# Antibody variants against methylated-DNA--protein-cysteine methyltransferase

Target, methylated-DNA--protein-cysteine methyltransferase: MTKFTEDVLEIIKMIPSGKVMTYGQIAALANNPRGARQVSRILHSMSGKHNLPWHRVINSKGTISLTGEPGYIQAEMLSGEGIDVINKKIDLKKHLYKFD

Starting Fv, numbered sequentially along each chain: VH: EVQLLESGGGLVQPGGSLRLSCAASGFTIKDGFISWVRQAPGKGLEWVSSIVTFMGIIYYADSVKGRFTISRDNSKNTLYLQMNSLRAEDTAVYYCARAGPSKGKTNGVFYVWGQGTTVTVSS VL: QAVLTQPASLSASPGASASLTCTLRSGINVGKKAIYWYQQKPGSPPQYLLRYYSDSKKQQGSGVPSRFSGSKDASANAGILLISGLQSEDEADYYCMILHDNLFVFGGGTKLTVL

Structure prediction before any mutation:
Amino acid sequence: MTKFTEDVLEIIKMIPSGKVMTYGQIAALANNPRGARQVSRILHSMSGKHNLPWHRVINSKGTISLTGEPGYIQAEMLSGEGIDVINKKIDLKKHLYKFD
Amino acid sequence: EVQLLESGGGLVQPGGSLRLSCAASGFTIKDGFISWVRQAPGKGLEWVSSIVTFMGIIYYADSVKGRFTISRDNSKNTLYLQMNSLRAEDTAVYYCARAGPSKGKTNGVFYVWGQGTTVTVSS
Amino acid sequence: QAVLTQPASLSASPGASASLTCTLRSGINVGKKAIYWYQQKPGSPPQYLLRYYSDSKKQQGSGVPSRFSGSKDASANAGILLISGLQSEDEADYYCMILHDNLFVFGGGTKLTVL
């Protein structure tokens, strides 16, 4: 497992309930700011094995990019944590987790 | 139209094993959010396990971790619950359930339920 | 220290209203949880009724009559299922459910008797 992958997994595990992070934000924190697509691949391949809070990762527009039932399941899980989800969109000003 | 049919329940001794099946129709399980929920005789509902099949993510209740394994066979459109090291407190009706239709915003968690299959763990 | 607490039973007359409560454990804020409600009749699986987060973020299950509605009592830290215009077929067990710490948690259920 690469250093980038290990860092991405650690960052995603730290996202608290009621907060979200973006693919690009995670990639930048893992020292590869152009790695957003790789973060998405890690989520899809490794979330089950590592029990990741995958539902807390969204795109830079503040939207859920998954289509169909998967996207609605993600929205439901976020709503269950008190995040306001309207038409698969989240207010990043309110819910974005800042990793300081 | 969307239906879930559980099977594989029965009588088993403590420490034994049993595999439950949940056959789905009207949708493809590979894209679903599907769960097992159980109900002991005269008791309330207890969530057991869920699978987010498109992500390969599996959640278990603490009471079953390490003993129960959820899996699937996409070619049979069927979800399985392998139950090992069974205990008397695992005696229940086991339901499978899924999130509602993805069209629009009428998607609820545990929206479609099967009729259940009964598991009895007794000496 | 149950995560969700429901009264074991409740009785009400036909045509009246029943208010079923689902109280969250101290430390879990009802204002930050979507509350899901289920009805179960004897010998049958549960049926989804509705989800309530707020008046602007709620969802009625397909075919569920509008006389079933959700609300919250912030001072009691509780979700509420209101059933108005009670009918004999509303006699059932009612469960609330929340997502908490990536786990689905049901209340113990309330047996509603319509007399």

Every structure and outcome here reflects how a prediction model saw the interface, and none was measured at the bench.

## 1. VH G56N and S102Y

The predicted change in binding for VH G56N with S102Y was essentially nil. In CDR-H2, Gly56 had made no lasting contact, and asparagine only grazed target His44. In CDR-H3, Ser102 had brushed target Glu69 and Tyr72, while tyrosine found no stable partner. Neither larger side chain really engaged, and the parent sequence stayed.

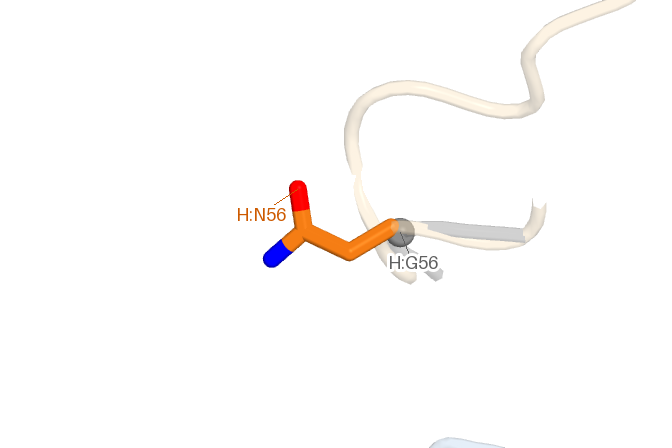
VH G56N, with the old side chain (gray) overlaid on the pose of the new (orange) and no target residue (blue elsewhere) near enough to draw. Dashes in these pictures mark polar contacts in a single prediction; some don't hold up in repeat predictions, and the text doesn't count them.

## 2. VH G32E and I57M

With VH G32E and I57M in the binder, affinity was predicted to fall steeply. Gly32 in CDR-H1 had skimmed target Glu69, and Ile57 in CDR-H2 had rested against target Ser47, Gly48 and Trp54. The variant could not be placed reliably, so there were no new contacts to read. Repulsion between the new glutamate and Glu69 was plausible, but I could not separate the two swaps. Both were dropped.

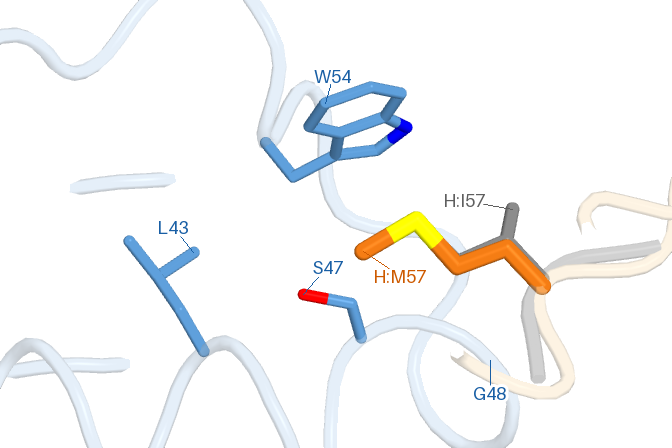
VH I57M, overlaid on the earlier pose beside target Leu43, Ser47, Gly48 and Trp54.

## 3. VH G32Y

Basically, VH G32Y pushed predicted binding downward. The tyrosine lay against target Glu69, which glycine had hardly reached. VH Tyr59 gained contacts with target Asn51 and Leu52, and VH Thr106 hydrogen-bonded to target Glu76. However, VH Arg98 lost its salt bridge to Glu69, and VL Arg51 its packing against Glu76. Bulk at position 32 may have disturbed these more valuable interactions. Glycine stayed.

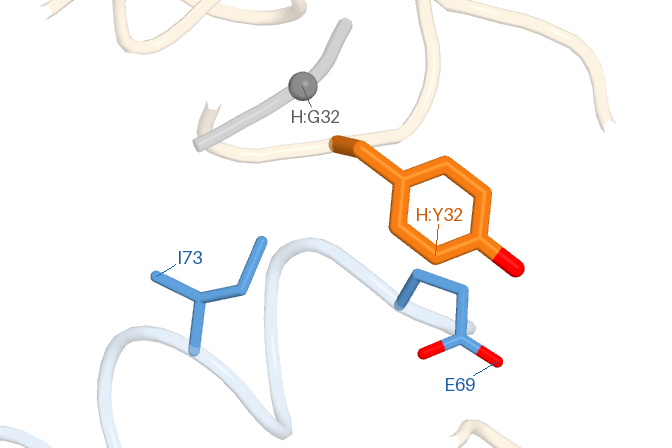
VH G32Y with target Glu69 and Ile73.

## 4. VH G100A

VH G100A had no appreciable effect on modelled binding. This CDR-H3 glycine had just reached target Glu69, whereas alanine made no persistent contact. VL Arg51 again stopped packing against target Glu76, suggesting that this loss alone did not explain the previous result. The swap was not kept.

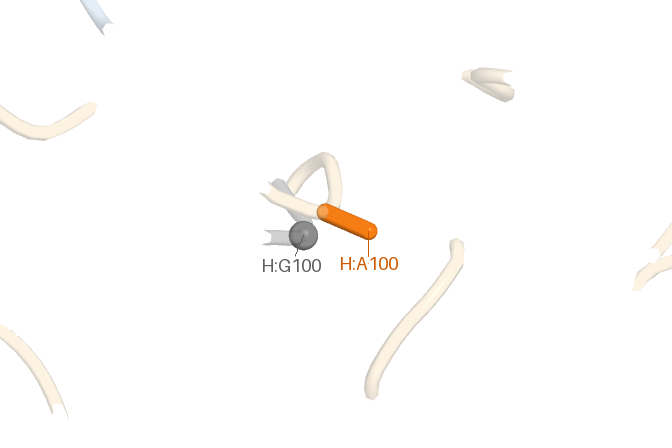
VH G100A, with no target residue close enough to show.

## 5. VH N107D

Here VH N107D kept predicted binding steady. Asn107 in CDR-H3 had lightly touched target Tyr72 and Glu76, and aspartate held on to neither. An acid might have been costly beside Glu76, but this one apparently sat too far out to matter. The parent sequence was unchanged.

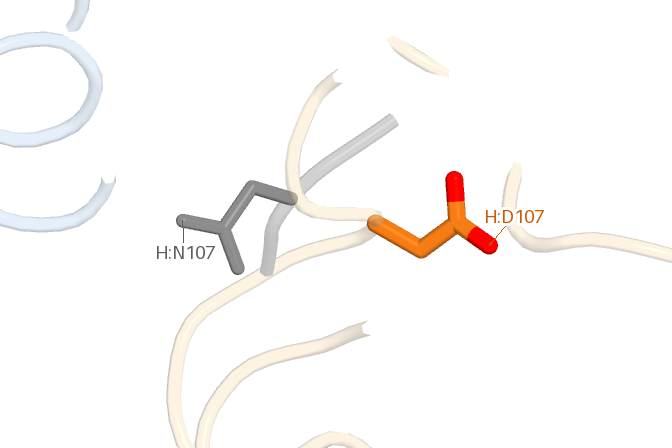
VH N107D, with the old binder overlaid on the new pose and no target residue within drawing range.

## 6. VH I57W and G100Y

The computed change in binding for VH I57W with G100Y was a decrease. Isoleucine had covered target Ser47, Gly48 and Trp54. Tryptophan left Gly48, spread onto target Leu43, His44 and Leu66, and hydrogen-bonded to the Leu43 backbone. VH Tyr100, like the glycine, only grazed target Glu69.

Elsewhere, VH Val52 reached target Pro70 and VH Thr106 bonded to target Glu76, while VH Phe54 lost Leu66. The richer contacts did not explain the decline, and neither swap could be blamed alone. Both were discarded.

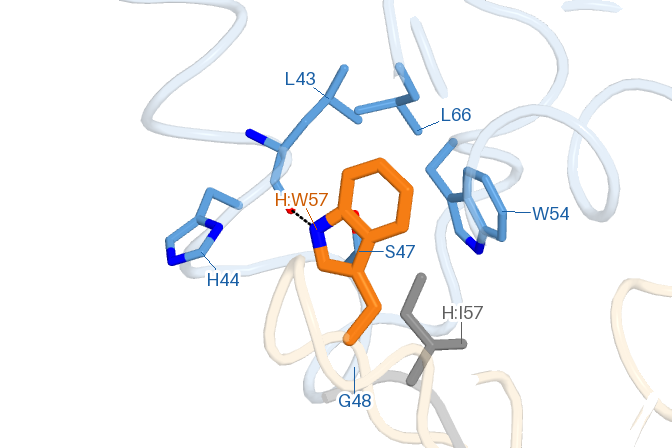
VH I57W among target Leu43, His44, Ser47, Gly48, Trp54 and Leu66.

## 7. VH N107K

With VH N107K in place, affinity was expected to hold steady. Lysine gave up asparagine's faint contacts with target Tyr72 and Glu76 and formed no salt bridge. Target Met77 traded VL Leu99 for VH Phe33, and VL Arg51 lost its packing against Glu76. Since either charge was tolerated, position 107 looked peripheral. Asparagine remained.

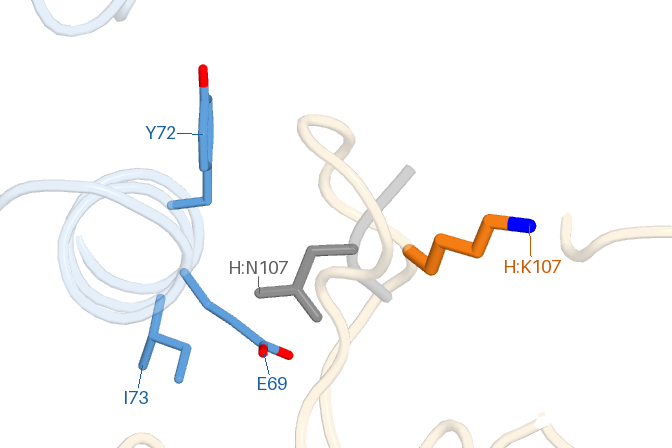
VH N107K with target Glu69, Tyr72 and Ile73.

## 8. VL Y53L and L99M

Together, VL Y53L and L99M pushed predicted binding upward. In CDR-L2, leucine still sat against target Gly82, though without tyrosine's hydrogen bond to that backbone. In CDR-L3, methionine kept leucine's contact with target Met77 and extended to Gly80. VH Phe33 also gained Met77.

The gain came despite losing VH Phe54's packing against target Leu66, VH Tyr59's hydrogen bond to target Trp54 and VL Lys57's salt bridge to target Asp84. Flexible methionine may have fitted the helix surface better, although it was never tried alone. Both swaps entered the parent sequence.

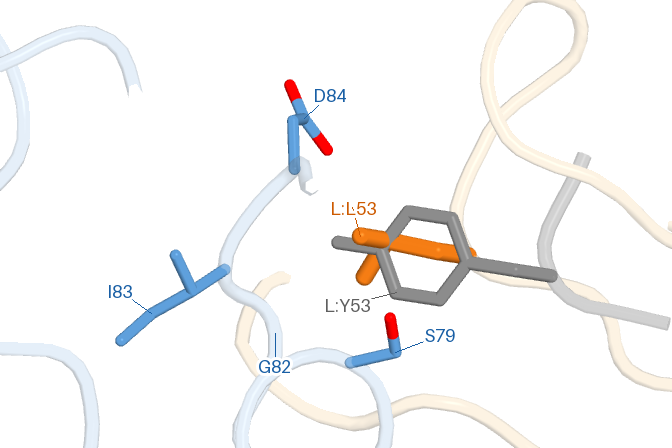
VL Y53L with target Ser79, Gly82, Ile83 and Asp84.

## 9. VH F33L

VH F33L improved modelled binding. Phenylalanine in CDR-H1 had leaned on target Ile73 and Met77, while leucine kept only Ile73. VH Val109 also came away from target Glu76. Those losses did not account for an improvement, though a smaller hydrophobic side chain perhaps sat more comfortably against the helix. Leu33 was carried forward.

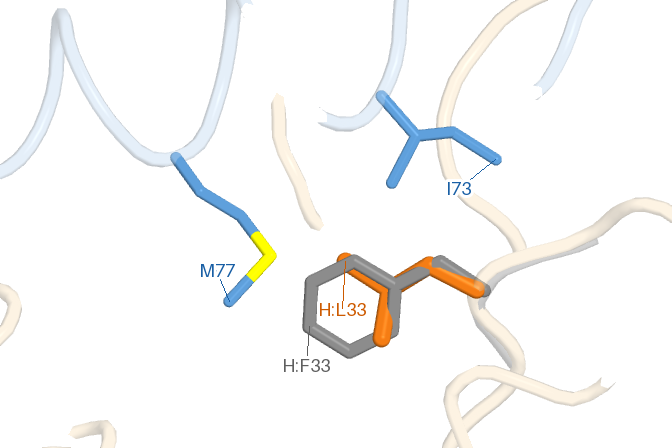
VH F33L with target Ile73 and Met77.

## 10. VL L53S

Here VL L53S left predicted binding about level. Leucine had packed against target Gly82, whereas serine merely brushed it and target Ser79. VL Tyr36 gained a hydrogen bond to the backbone of target Glu76, and VL Lys57 lost touch with target Ile86. Either these changes offset each other or packing at position 53 mattered little. Leucine stayed.

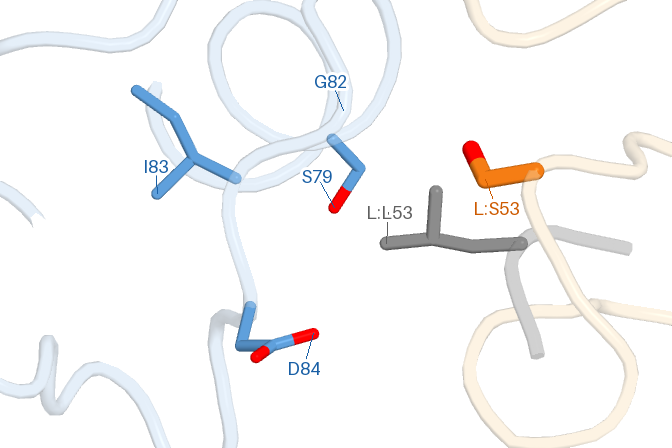
VL L53S with target Ser79, Gly82, Ile83 and Asp84.

## 11. VL K57N

The predicted change in binding for VL K57N was an increase. This CDR-L2 lysine had lain against target Asp84 and Ile86, having lost its salt bridge in variant 8. Asparagine replaced that packing with a hydrogen bond to Asp84. A short amide with a defined partner probably served better than a long, flexible side chain with an unpaired charge. The swap joined the parent sequence.

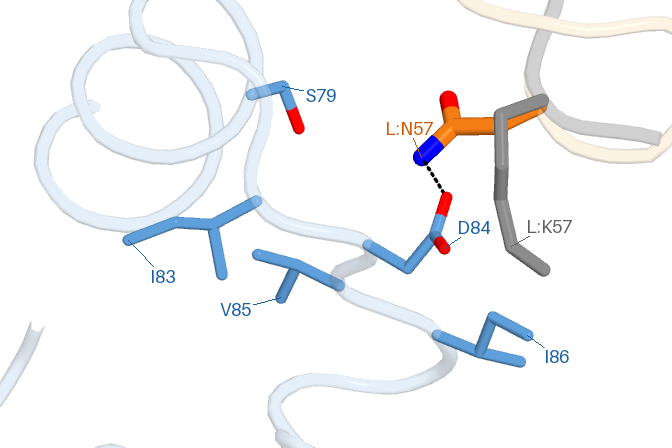
VL K57N with target Ser79, Ile83, Asp84, Val85 and Ile86.

## 12. VL Y36R

With the binder carrying VL Y36R, affinity was predicted to drop sharply. Tyr36 in CDR-L1 had hydrogen-bonded to target Glu76 while lying against both it and Gly80. Arginine made a salt bridge to Glu76 and a hydrogen bond to its backbone, but the packing vanished, as did VL Ala34's contact with Gly80.

The ring's fit against the helix seemed to be worth more than another ion pair, perhaps because VL Arg51 already paired with that glutamate. Tyrosine was retained.

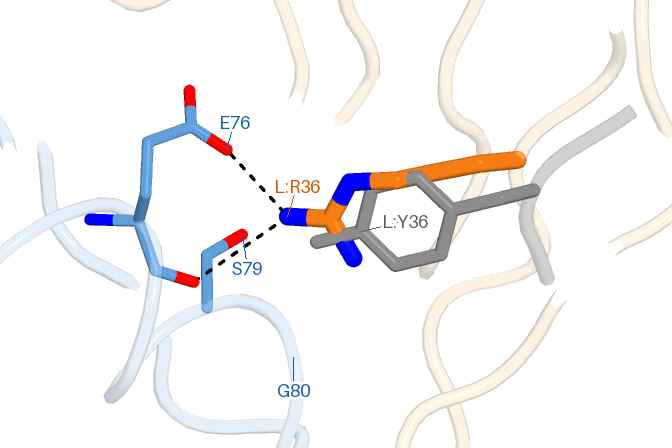
VL Y36R with target Glu76, Ser79 and Gly80.

## 13. VH I57N

Put simply, VH I57N moved computed binding upward. Isoleucine had by now been resting on target Ser47 and Trp54. Asparagine instead hydrogen-bonded to Ser47 and to the backbone of target Leu52. This spot appeared to suit a compact amide, which could satisfy polar groups that a hydrocarbon could not. VH Asn57 became part of the parent sequence.

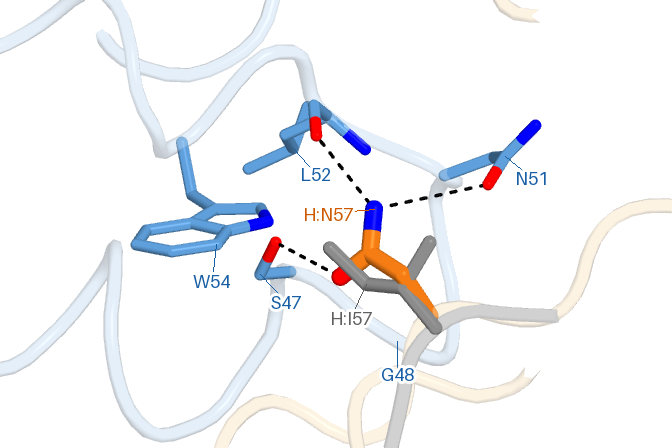
VH I57N with target Ser47, Gly48, Asn51, Leu52 and Trp54.

## 14. VH P101R and VL S54E

VH P101R with VL S54E had no clear effect on predicted binding. In CDR-H3, proline had skimmed target Glu69, while arginine settled against target Tyr72. In CDR-L2, serine had just reached target Asp84, and glutamate put a like charge beside it. Added packing and repulsion may have cancelled, or both may have been minor. Neither swap was kept.

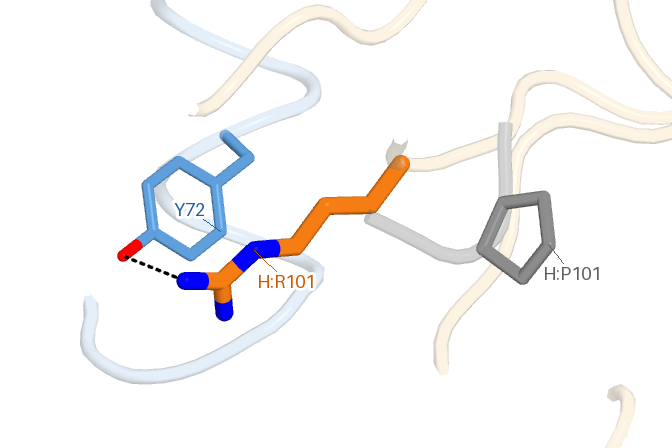
VH P101R beside target Tyr72, with the old binder overlaid on the new pose.

## 15. VH I58K and G100E

Here VH I58K and G100E kept modelled binding much the same. In CDR-H2, lysine grazed target Asn51 just as isoleucine had. Glutamate lost glycine's marginal contact with target Glu69, and VH Met55 slipped off target Leu43. Both swapped positions seemed to lie at the fringe of the site, and the parent sequence stood.

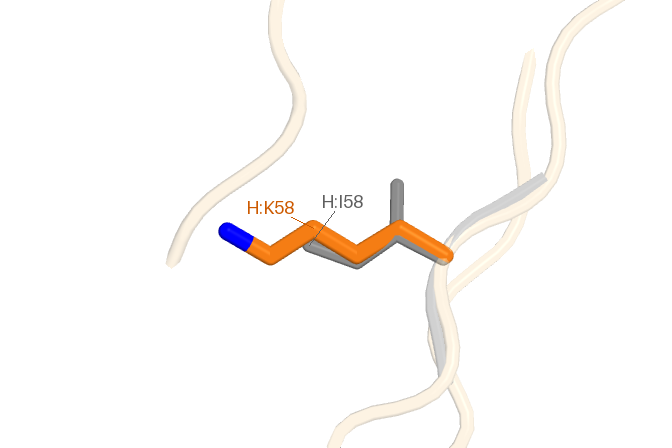
VH I58K, with no target residue near enough to appear.

## What the target asked of a binder

The best design was variant 13, carrying VH F33L and I57N with VL Y53L, K57N and L99M. Its predicted binding was far better than that of the starting Fv, and its interface was modelled with confidence.

Final sequence: VH: EVQLLESGGGLVQPGGSLRLSCAASGFTIKDGLISWVRQAPGKGLEWVSSIVTFMGNIYYADSVKGRFTISRDNSKNTLYLQMNSLRAEDTAVYYCARAGPSKGKTNGVFYVWGQGTTVTVSS VL: QAVLTQPASLSASPGASASLTCTLRSGINVGKKAIYWYQQKPGSPPQYLLRYLSDSNKQQGSGVPSRFSGSKDASANAGILLISGLQSEDEADYYCMIMHDNLFVFGGGTKLTVL

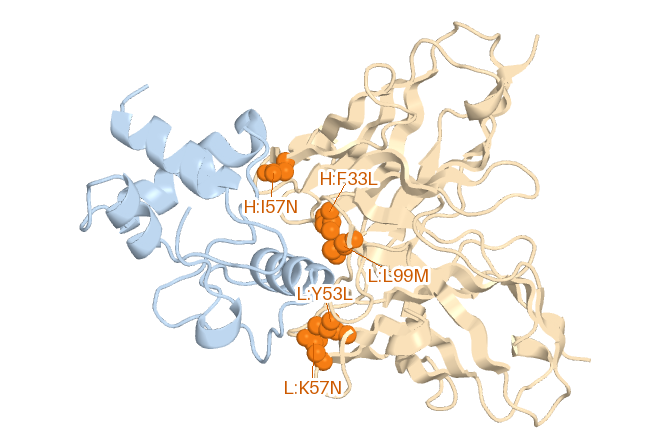
The whole final complex, with the target in pale blue, the binder in pale orange and side chains that differ from the start as orange spheres.

Along the target helix running from Glu69 to Glu81, the predictions favored close packing by moderately sized hydrophobic side chains: VH Leu33 on Ile73, and VL Met99 on Met77 and Gly80. They preferred tyrosine at VL 36, which shared Glu76 with framework VL Arg51 and Gly80 with VL Ala34. Just beyond the helix, VL Leu53 covered target Gly82, although serine did about as well.

Around target Trp54, the hydrophobic VH Val52, Phe54 and Met55 supplied the packing, though none was varied. At the polar spots, the predictions favored short amides: VH Asn57 for target Ser47 and the Leu52 backbone, and VL Asn57 near target Asp84, although that last bond was not evident in the final model.

The predictions argued against trading the VL Tyr36 ring for arginine or enlarging VH Gly32. Methionine and tryptophan at VH 57 were also suspect, but each was tried only alongside another swap. New charges at the CDR-H3 fringe brought no predicted benefit, and extra contacts alone were a poor guide to a better design.